# Fitting a minibinder to the flagellar chaperone FliS

A single tryptophan, the only one in its chain, lies among the helices that form this site on FliS, a flagellar export chaperone from Brevibacillus. The binder is a 65-residue miniprotein with three helices and a highly charged tail. All structures and binding outcomes here are computed, not measured.

Target sequence: MNQYAVSNPYMKNSIETASPSKLLLMLFDGAIKYTKLAIQATEKNNVQDAHRYNVRVQDIFDELMATLDFSYPISKELYSLYEYMNYRMAEGNMKKDVAPLNEVLAFLLEYKAVWAETALKEKAHG

Starting binder: MSDRDPASPPERVLRLLRRYDGEELAEIFYQAQRPGLSEPRSRRTIFRLITGDDDDDDRRRRRRR

Backbone model:
């Protein structure tokens, strides 16, 4: 049985019913995944994949920015954060330099670890 | 560029997360993102981004650099 081959209908239903905290974690997981892939592609001099994975990460940060509710004061700080992450991803992509990409990855891992621990306590009852 | 900014945005955010009760601060972060993330349009975008089901050539979403 190939569970990955059935991911579309299974994943689509999961996303349609997911809590906001799960959606956020999915975005963080995606950003981590594609940043790692972008780093690997850059190291292997695979320009097409490095660009493709990099842009995917930027699109994830764009979605995080687009979904912010600016009636909350913290949203300005989060927007600045995501904008900085996009800037560093773009810089690494343009220069074929993994250092900015590794900075983004290190932040994402630490950010997700704090967030996942907290979100699991808050919403893990279900 | 630098306006006497002692820390970059990621450093500032991580500092906040470590200094305060992370549960309380994470709830505030969720509230700031929760309404937008829950909308059907955002859910469709998230599905596309996470599964890798890209359109071959989305010119409106093509990011350079």
């Amino acid at each position: 049985m190939n569970q990955y081959a059935v991911s579309n209908p299974y994943m689509k239903n999961s996303i349609e019913t997911a809590s906001p905290s799960k959606l956020l974690l999915m975005l963080f997981d995606g950003a981590i995944k594609y940043t790692k892939l972008a780093i690997q592609a850059t190291e292997k001099n695979n320009v097409q994949d490095a660009h493709r994975y990099n842009v995917r990460v930027q699109d994830i940060f764009d979605e995080l920015m687009a979904t912010l509710d600016f009636s909350y004061p913290i949203s300005k700080e989060l927007y600045s954060l995501y904008e900085y992450m996009n800037y560093r991803m773009a810089e690494g992509n343009m220069k074929k330099d993994v250092a900015p990409l590794n900075e983004v990855l290190a932040f994402l891992l630490e950010y997700k670890a704090v967030w996942a621990e907290t979100a699991l306590k808050e919403k893990a009852h279900g | 560029m630098s306006d006497r900014d002692p820390a970059s945005p990621p450093e500032r955010v991580l500092r906040l997360l470590r200094r305060y009760d992370g549960e309380e601060l994470a709830e505030i972060f969720y509230q700031a993102q929760r309404p937008g993330l829950s909308e059907p349009r955002s859910r469709r975008t998230i599905f596309r981004l996470i599964t890798g089901d890209d359109d071959d050539d989305d010119r409106r979403r093509r990011r350079r650099r």

At the start, the binder's helix 1 lies along the target's Leu81 and Phe107, helix 2 reaches Trp115 and Tyr72, and helix 3 crosses Leu23 and Leu27. Each variant is compared with the parent sequence, meaning the best design so far. Edits always refer to the binder.

## Helices 2 and 3

What consequence does Q31M+A32K have for binding to the target?

Result: Predicted binding becomes weaker. In the parent sequence, both helix 2 residues rest against the target's Tyr72, and Ala32 makes a backbone hydrogen bond with the target's Asp69. A long lysine may fit poorly beside this loop, but the variant has no reliable pose, so the cause is uncertain.

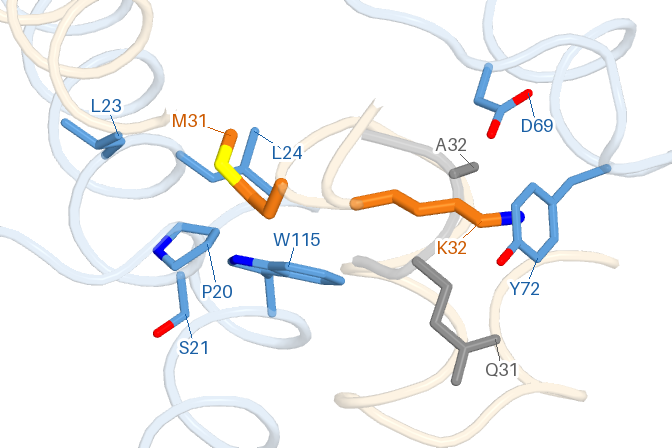
A32K and Q31M laid onto the earlier pose near the target's Asp69 and Tyr72, with old side chains gray, new ones orange and target residues blue. Dashes in these pictures mark polar contacts in a single prediction; the text goes by what most predictions agree on, which may be fewer bonds.

Would R43F+D53Q leave the binder holding the target any differently?

Result: Yes, more weakly in the prediction. Arg43 in helix 3 hydrogen-bonds to the target's backbone at Ile15, Glu16 and Ala18, which a phenylalanine side chain cannot do. Loop residue Asp53 has no lasting contact. That makes Arg43 the likelier cause, although the edits come together and the variant's placement is uncertain.

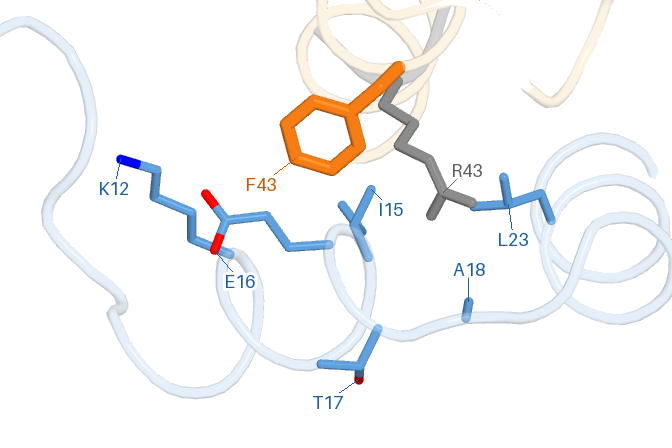
R43F beside the target's Ile15, Glu16, Ala18 and Leu23.

## Helices 1 and 2 and the tail

If V13S+R63N went into the binder, would the complex be more or less stable?

Result: About equally stable, as modelled. In helix 1, Val13 touches the target's Leu81 and Tyr111, whereas serine hydrogen-bonds to its Glu77. The tail loses a salt bridge to the target's Asp62. The binder's Pro9 and Pro10 give up some packing while its Leu17, Leu25 and Phe29 gain some, so the changes may cancel. The parent sequence stays.

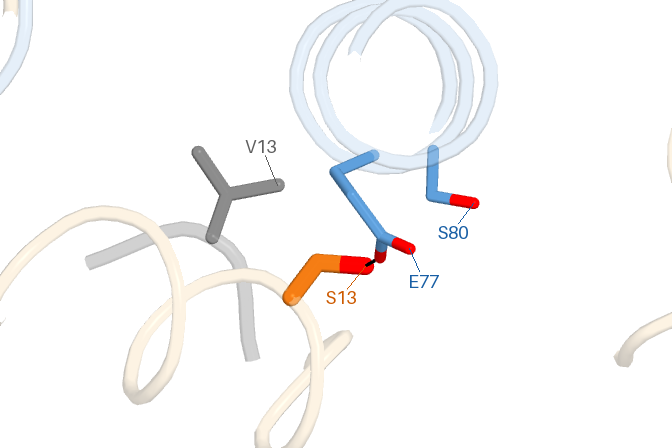
V13S near the target's Glu77 and Ser80, with the old binder laid onto the new pose.

Is the I28F+R65T variant expected to keep, gain or lose binding?

Result: It is likely to keep it. Ile28 in helix 2 sits against the target's Ile74, which the larger phenylalanine only grazes. The terminal Arg65 has little contact to lose, and the binder's Arg43 sheds some packing. These contacts seem to matter little on balance, and the edits are not adopted.

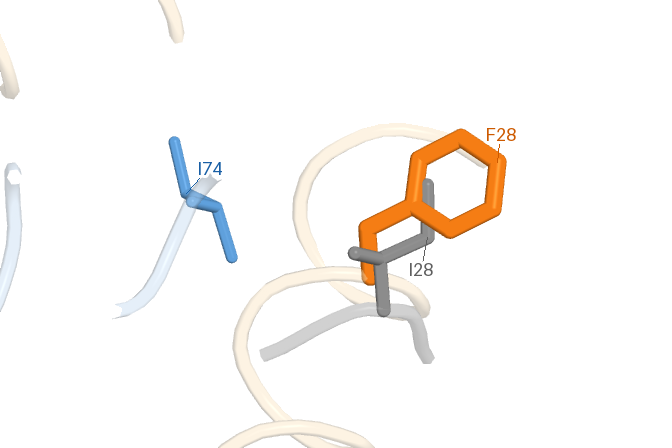
I28F next to the target's Ile74.

What does Y30L do to binding?

Result: Predicted binding becomes stronger. Tyr30 in helix 2 meets the target's Ser21, Leu24 and Trp115. Leucine keeps Ser21 and Trp115 and exchanges Leu24 for Pro20. A smaller, wholly nonpolar side chain may settle more comfortably here, with no hydroxyl to accommodate. Y30L joins the parent sequence.

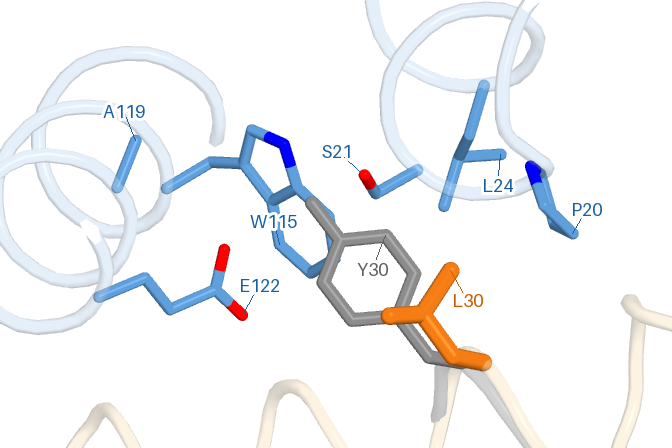
Y30L among the target's Pro20, Ser21, Leu24 and Trp115.

Would P9K+P10S change how the binder holds the target?

Result: Yes, it is predicted to bind more weakly. The two helix 1 prolines together cover the target's Ser80, Leu81, Tyr84, Met85 and Phe107. Lysine and serine only brush this patch, and the salt bridge from the binder's Arg12 to the target's Glu77 disappears. Rigid, nonpolar rings probably suit this surface better than flexible or polar side chains.

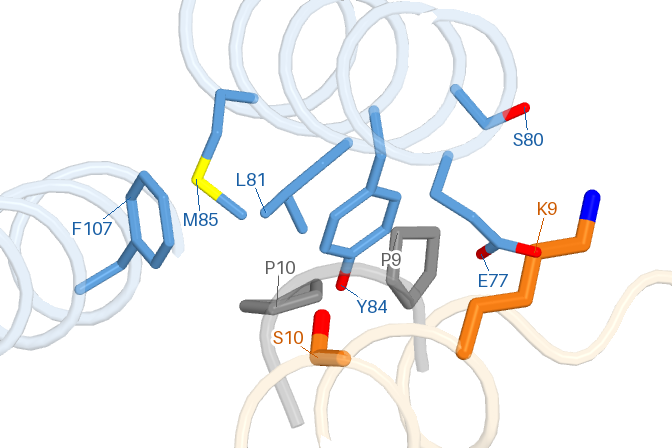
P10S and P9K facing the target's Ser80, Leu81, Tyr84, Met85 and Phe107.

With A32K+L37W in the binder, would the complex be more or less stable?

Result: Less stable, by prediction. Lys32 loses alanine's backbone hydrogen bond to the target's Asp69. At position 37, also in helix 2, tryptophan keeps the target's Thr67 but trades Leu24 for Leu23 and Leu27. Contacts shift elsewhere too, with the binder's Phe29 leaving the target's Ile74. Either larger residue could be disturbing the fit.

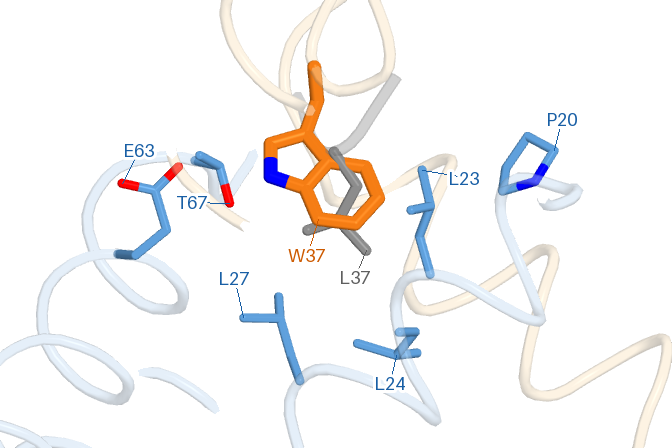
L37W near the target's Leu23, Leu24, Leu27 and Thr67.

Should L17K+P35K be expected to keep, gain or lose binding?

Result: It is likely to gain binding, by a large margin. Leu17 in helix 1 touches the target's Tyr111 and Val114, and lysine retains only Val114. Position 35 skims the target's Asp69 before and after, and the binder's Arg18 loses its salt bridge to the target's Glu110. These contacts do not explain the gain. Added positive charge near acidic residues may help, as may removing a proline from helix 2. Both edits are carried forward.

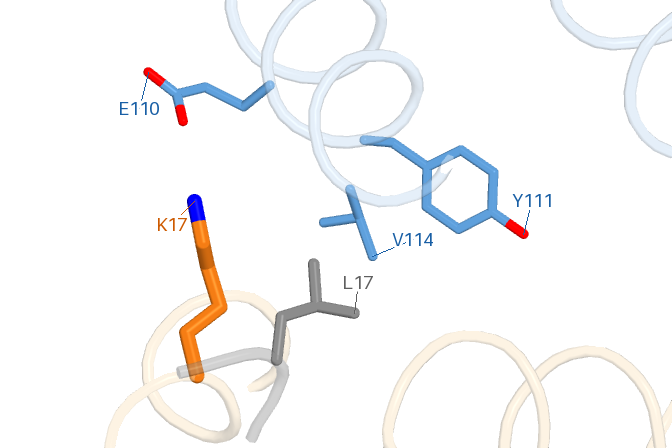
L17K beside the target's Glu110, Tyr111 and Val114.

## Helix 3 and the ends of helix 2

What consequence does G22A+L49I have for binding?

Result: Modelled binding becomes stronger. Gly22 hardly reaches the target, while alanine rests against its Glu117 and generally favors a helix more than glycine does. In helix 3, Ile49 keeps leucine's contacts with the target's Asp59 and Ile60 but loses those with Arg56, including a backbone hydrogen bond. The credit cannot be divided, and both edits enter the parent sequence.

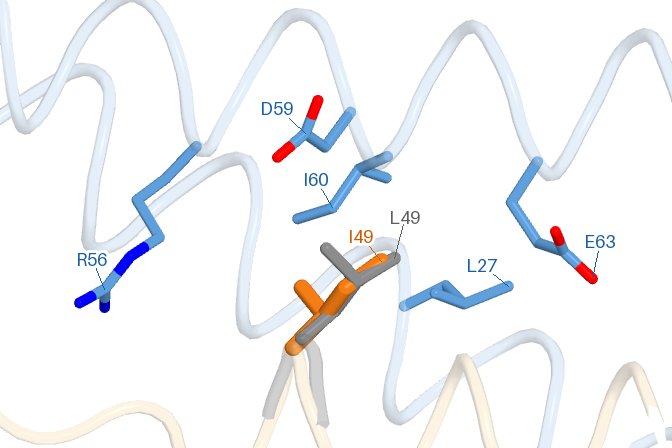
L49I near the target's Arg56, Asp59 and Ile60.

Would L37I+R41D bind any differently from the parent sequence?

Result: Yes, more weakly, according to the prediction. Ile37 retains the target's Leu24 and Thr67 and adds Pro20 and Leu23. Position 41 in helix 3 has no steady partner as either residue, and the binder's Arg64 leaves the target's Val55. The contacts offer no clear cause, though isoleucine's shape or the charge reversal could be responsible.

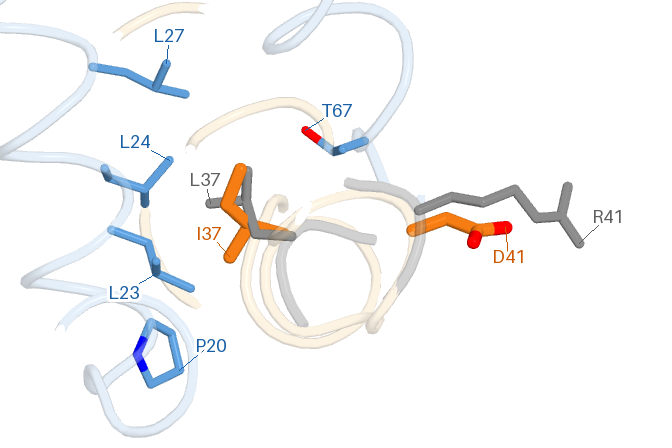
L37I and R41D, with the target's Pro20, Leu23, Leu24 and Thr67.

If I46P went into the binder, how would the stability of the complex change?

Result: The complex is predicted to be far less stable. Ile46 lies against the target's Leu23 and Leu27, whereas proline makes only glancing contact with Leu27 and Glu63. Proline also lacks the backbone NH needed within a helix, so it probably distorts helix 3 as well as removing hydrophobic packing. The pose shifts, and even the binder's Pro9 and Pro10 lose contacts.

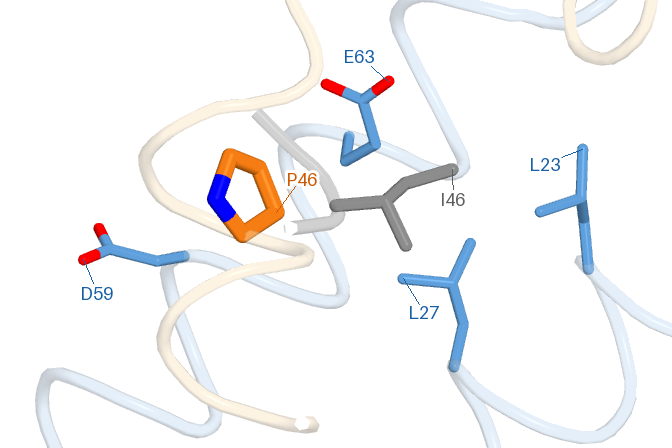
I46P facing the target's Leu23, Leu27 and Glu63.

## Across the three helices

Is V13F+A26L expected to keep, gain or lose binding?

Result: It is likely to lose binding. Phe13 adds the target's Glu110 and Tyr111 to valine's Leu81 and Phe107. In helix 2, Leu26 adds the target's Val114 to alanine's Trp115 and Thr118. However, the binder's Pro10 and Leu14 both leave the target's Phe107, and Pro10 also leaves Leu81. The added bulk may prop helix 1 away from the surface.

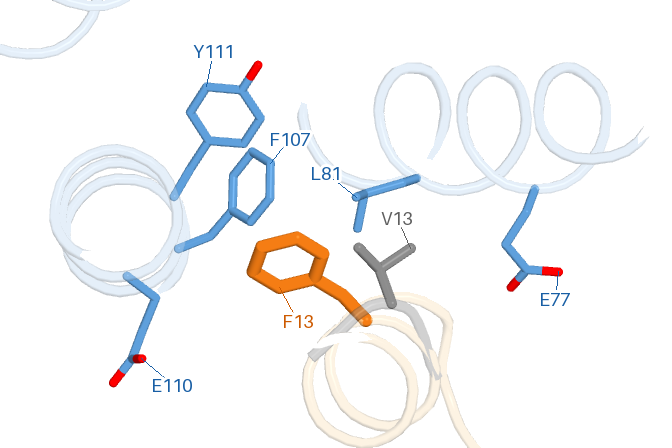
V13F among the target's Leu81, Phe107, Glu110 and Tyr111.

What effect does A32F+R34K have on binding?

Result: Predicted binding becomes much weaker. Phe32 preserves the backbone hydrogen bond to the target's Asp69 and reaches Tyr72, Ile74 and Leu78. Lys34 touches the target's Pro20, as arginine does. Meanwhile the binder's Phe29 finds new partners, and its Pro9 and Pro10 lose the target's Leu81. The new ring may reposition the binder, though losing Arg34 could also matter.

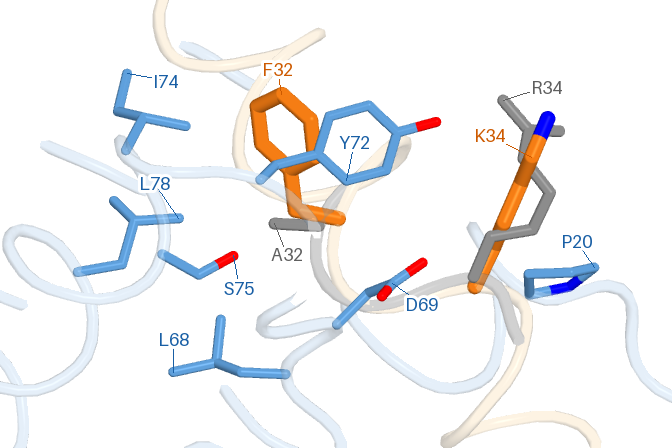
A32F and R34K near the target's Pro20, Asp69, Tyr72, Ile74 and Leu78.

Would R34L+I49L leave the binder holding the target any differently?

Result: Yes, far more weakly in the prediction. Leu34 still touches the target's Pro20, and Leu49 restores the backbone hydrogen bond to its Arg56. Yet the binder's Pro10 loses the target's Leu81 and Phe107, and the binder's Arg12 loses its salt bridge. Both variants that replace Arg34 fare much worse, hinting at a role beyond packing, but neither isolates it.

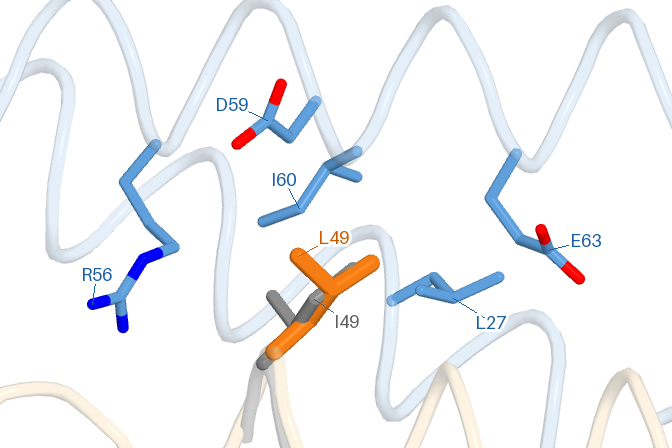
I49L beside the target's Arg56, Asp59 and Ile60.

Would Q33Y+D53Q make the complex more or less stable?

Result: Much less stable, as computed. Gln33 in helix 2 hydrogen-bonds to the target's Thr67, Tyr82 and Leu64 backbone. Tyrosine touches more of the surrounding leucines but keeps only the hydrogen bond to Tyr82. Position 53 remains at the fringe of the interface. The likeliest explanation is that extra hydrophobic contact cannot replace the amide's polar network.

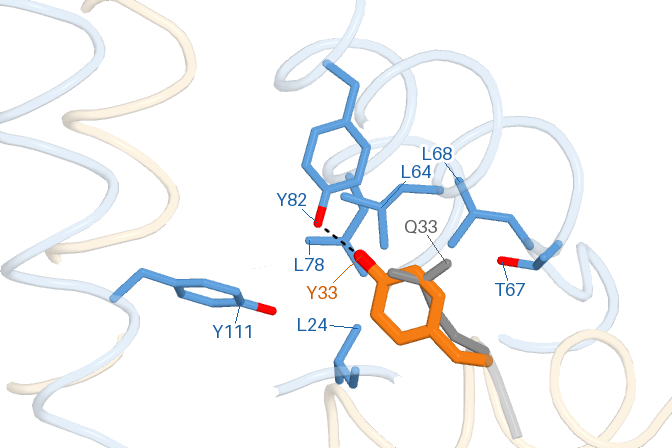
Q33Y among the target's Leu24, Leu64, Thr67, Leu68, Leu78 and Tyr82.

Is L37I alone expected to keep, gain or lose binding?

Result: It is likely to lose a great deal. Isoleucine again adds the target's Pro20 and Leu23 to Leu24 and Thr67, and the binder's Phe29 gains the target's Trp115. The contacts do not account for the loss, but isoleucine branches close to the backbone and may strain helix 2. R41D is evidently not needed for the earlier pair's decline.

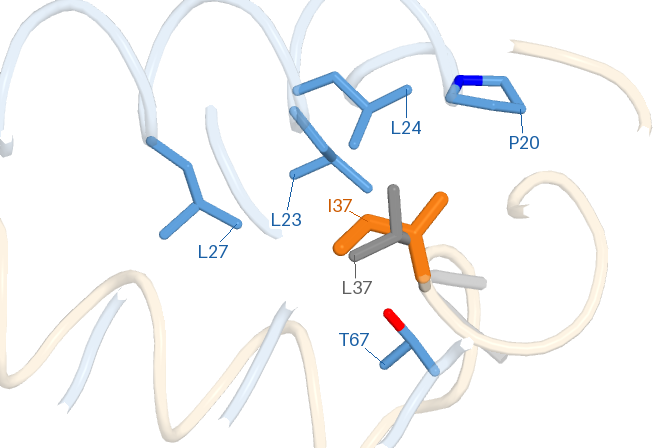
L37I near the target's Pro20, Leu23, Leu24 and Thr67.

## The whole interface

The best design carries L17K+G22A+Y30L+P35K+L49I. It is predicted to bind far better than the starting binder, with a confidently modelled interface in which its Lys17 forms a salt bridge with the target's Glu110.

Final binder: MSDRDPASPPERVLRLKRRYDAEELAEIFLQAQRKGLSEPRSRRTIFRIITGDDDDDDRRRRRRR

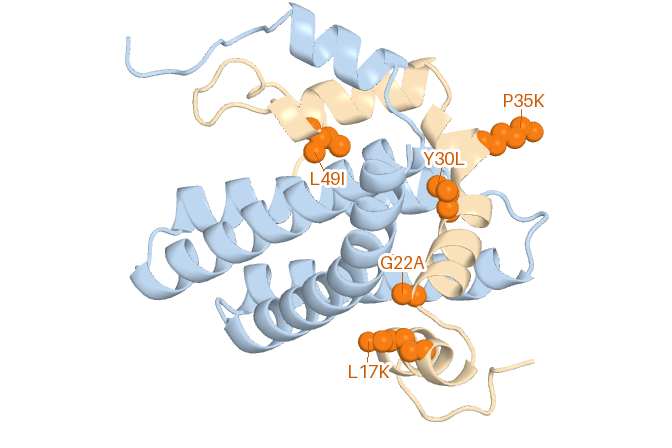
The final complex, with the target pale blue, the binder pale orange and side chains that differ from the start as orange spheres.

The predictions favor compact hydrophobic side chains at this target's nonpolar patches. On the binder, these are Pro9 and Pro10 over the target's Leu81 and Tyr84, Leu30 beside Trp115, Leu37 against Leu24, and Ile46 against Leu23 and Leu27. The binder's Phe29 supplies an aromatic contact with the target's Ile74, Leu78 and Tyr111, although it is never varied.

They also favor keeping the binder's polar anchors: the Gln33 amide, Arg43 against the target's backbone, and a small Ala32 whose backbone pairs with the target's Asp69. Arg34 appears worth retaining. Lys17 with Lys35, and Ala22 with Ile49, are supported only as pairs.

The edits to avoid are proline at binder position 46, isoleucine at 37 and, less certainly, added bulk at 13, 26, 32, 33 or 37. Several variants touch more of the target at the edited position and still bind less well in the predictions, so each new contact must be weighed against what it disturbs.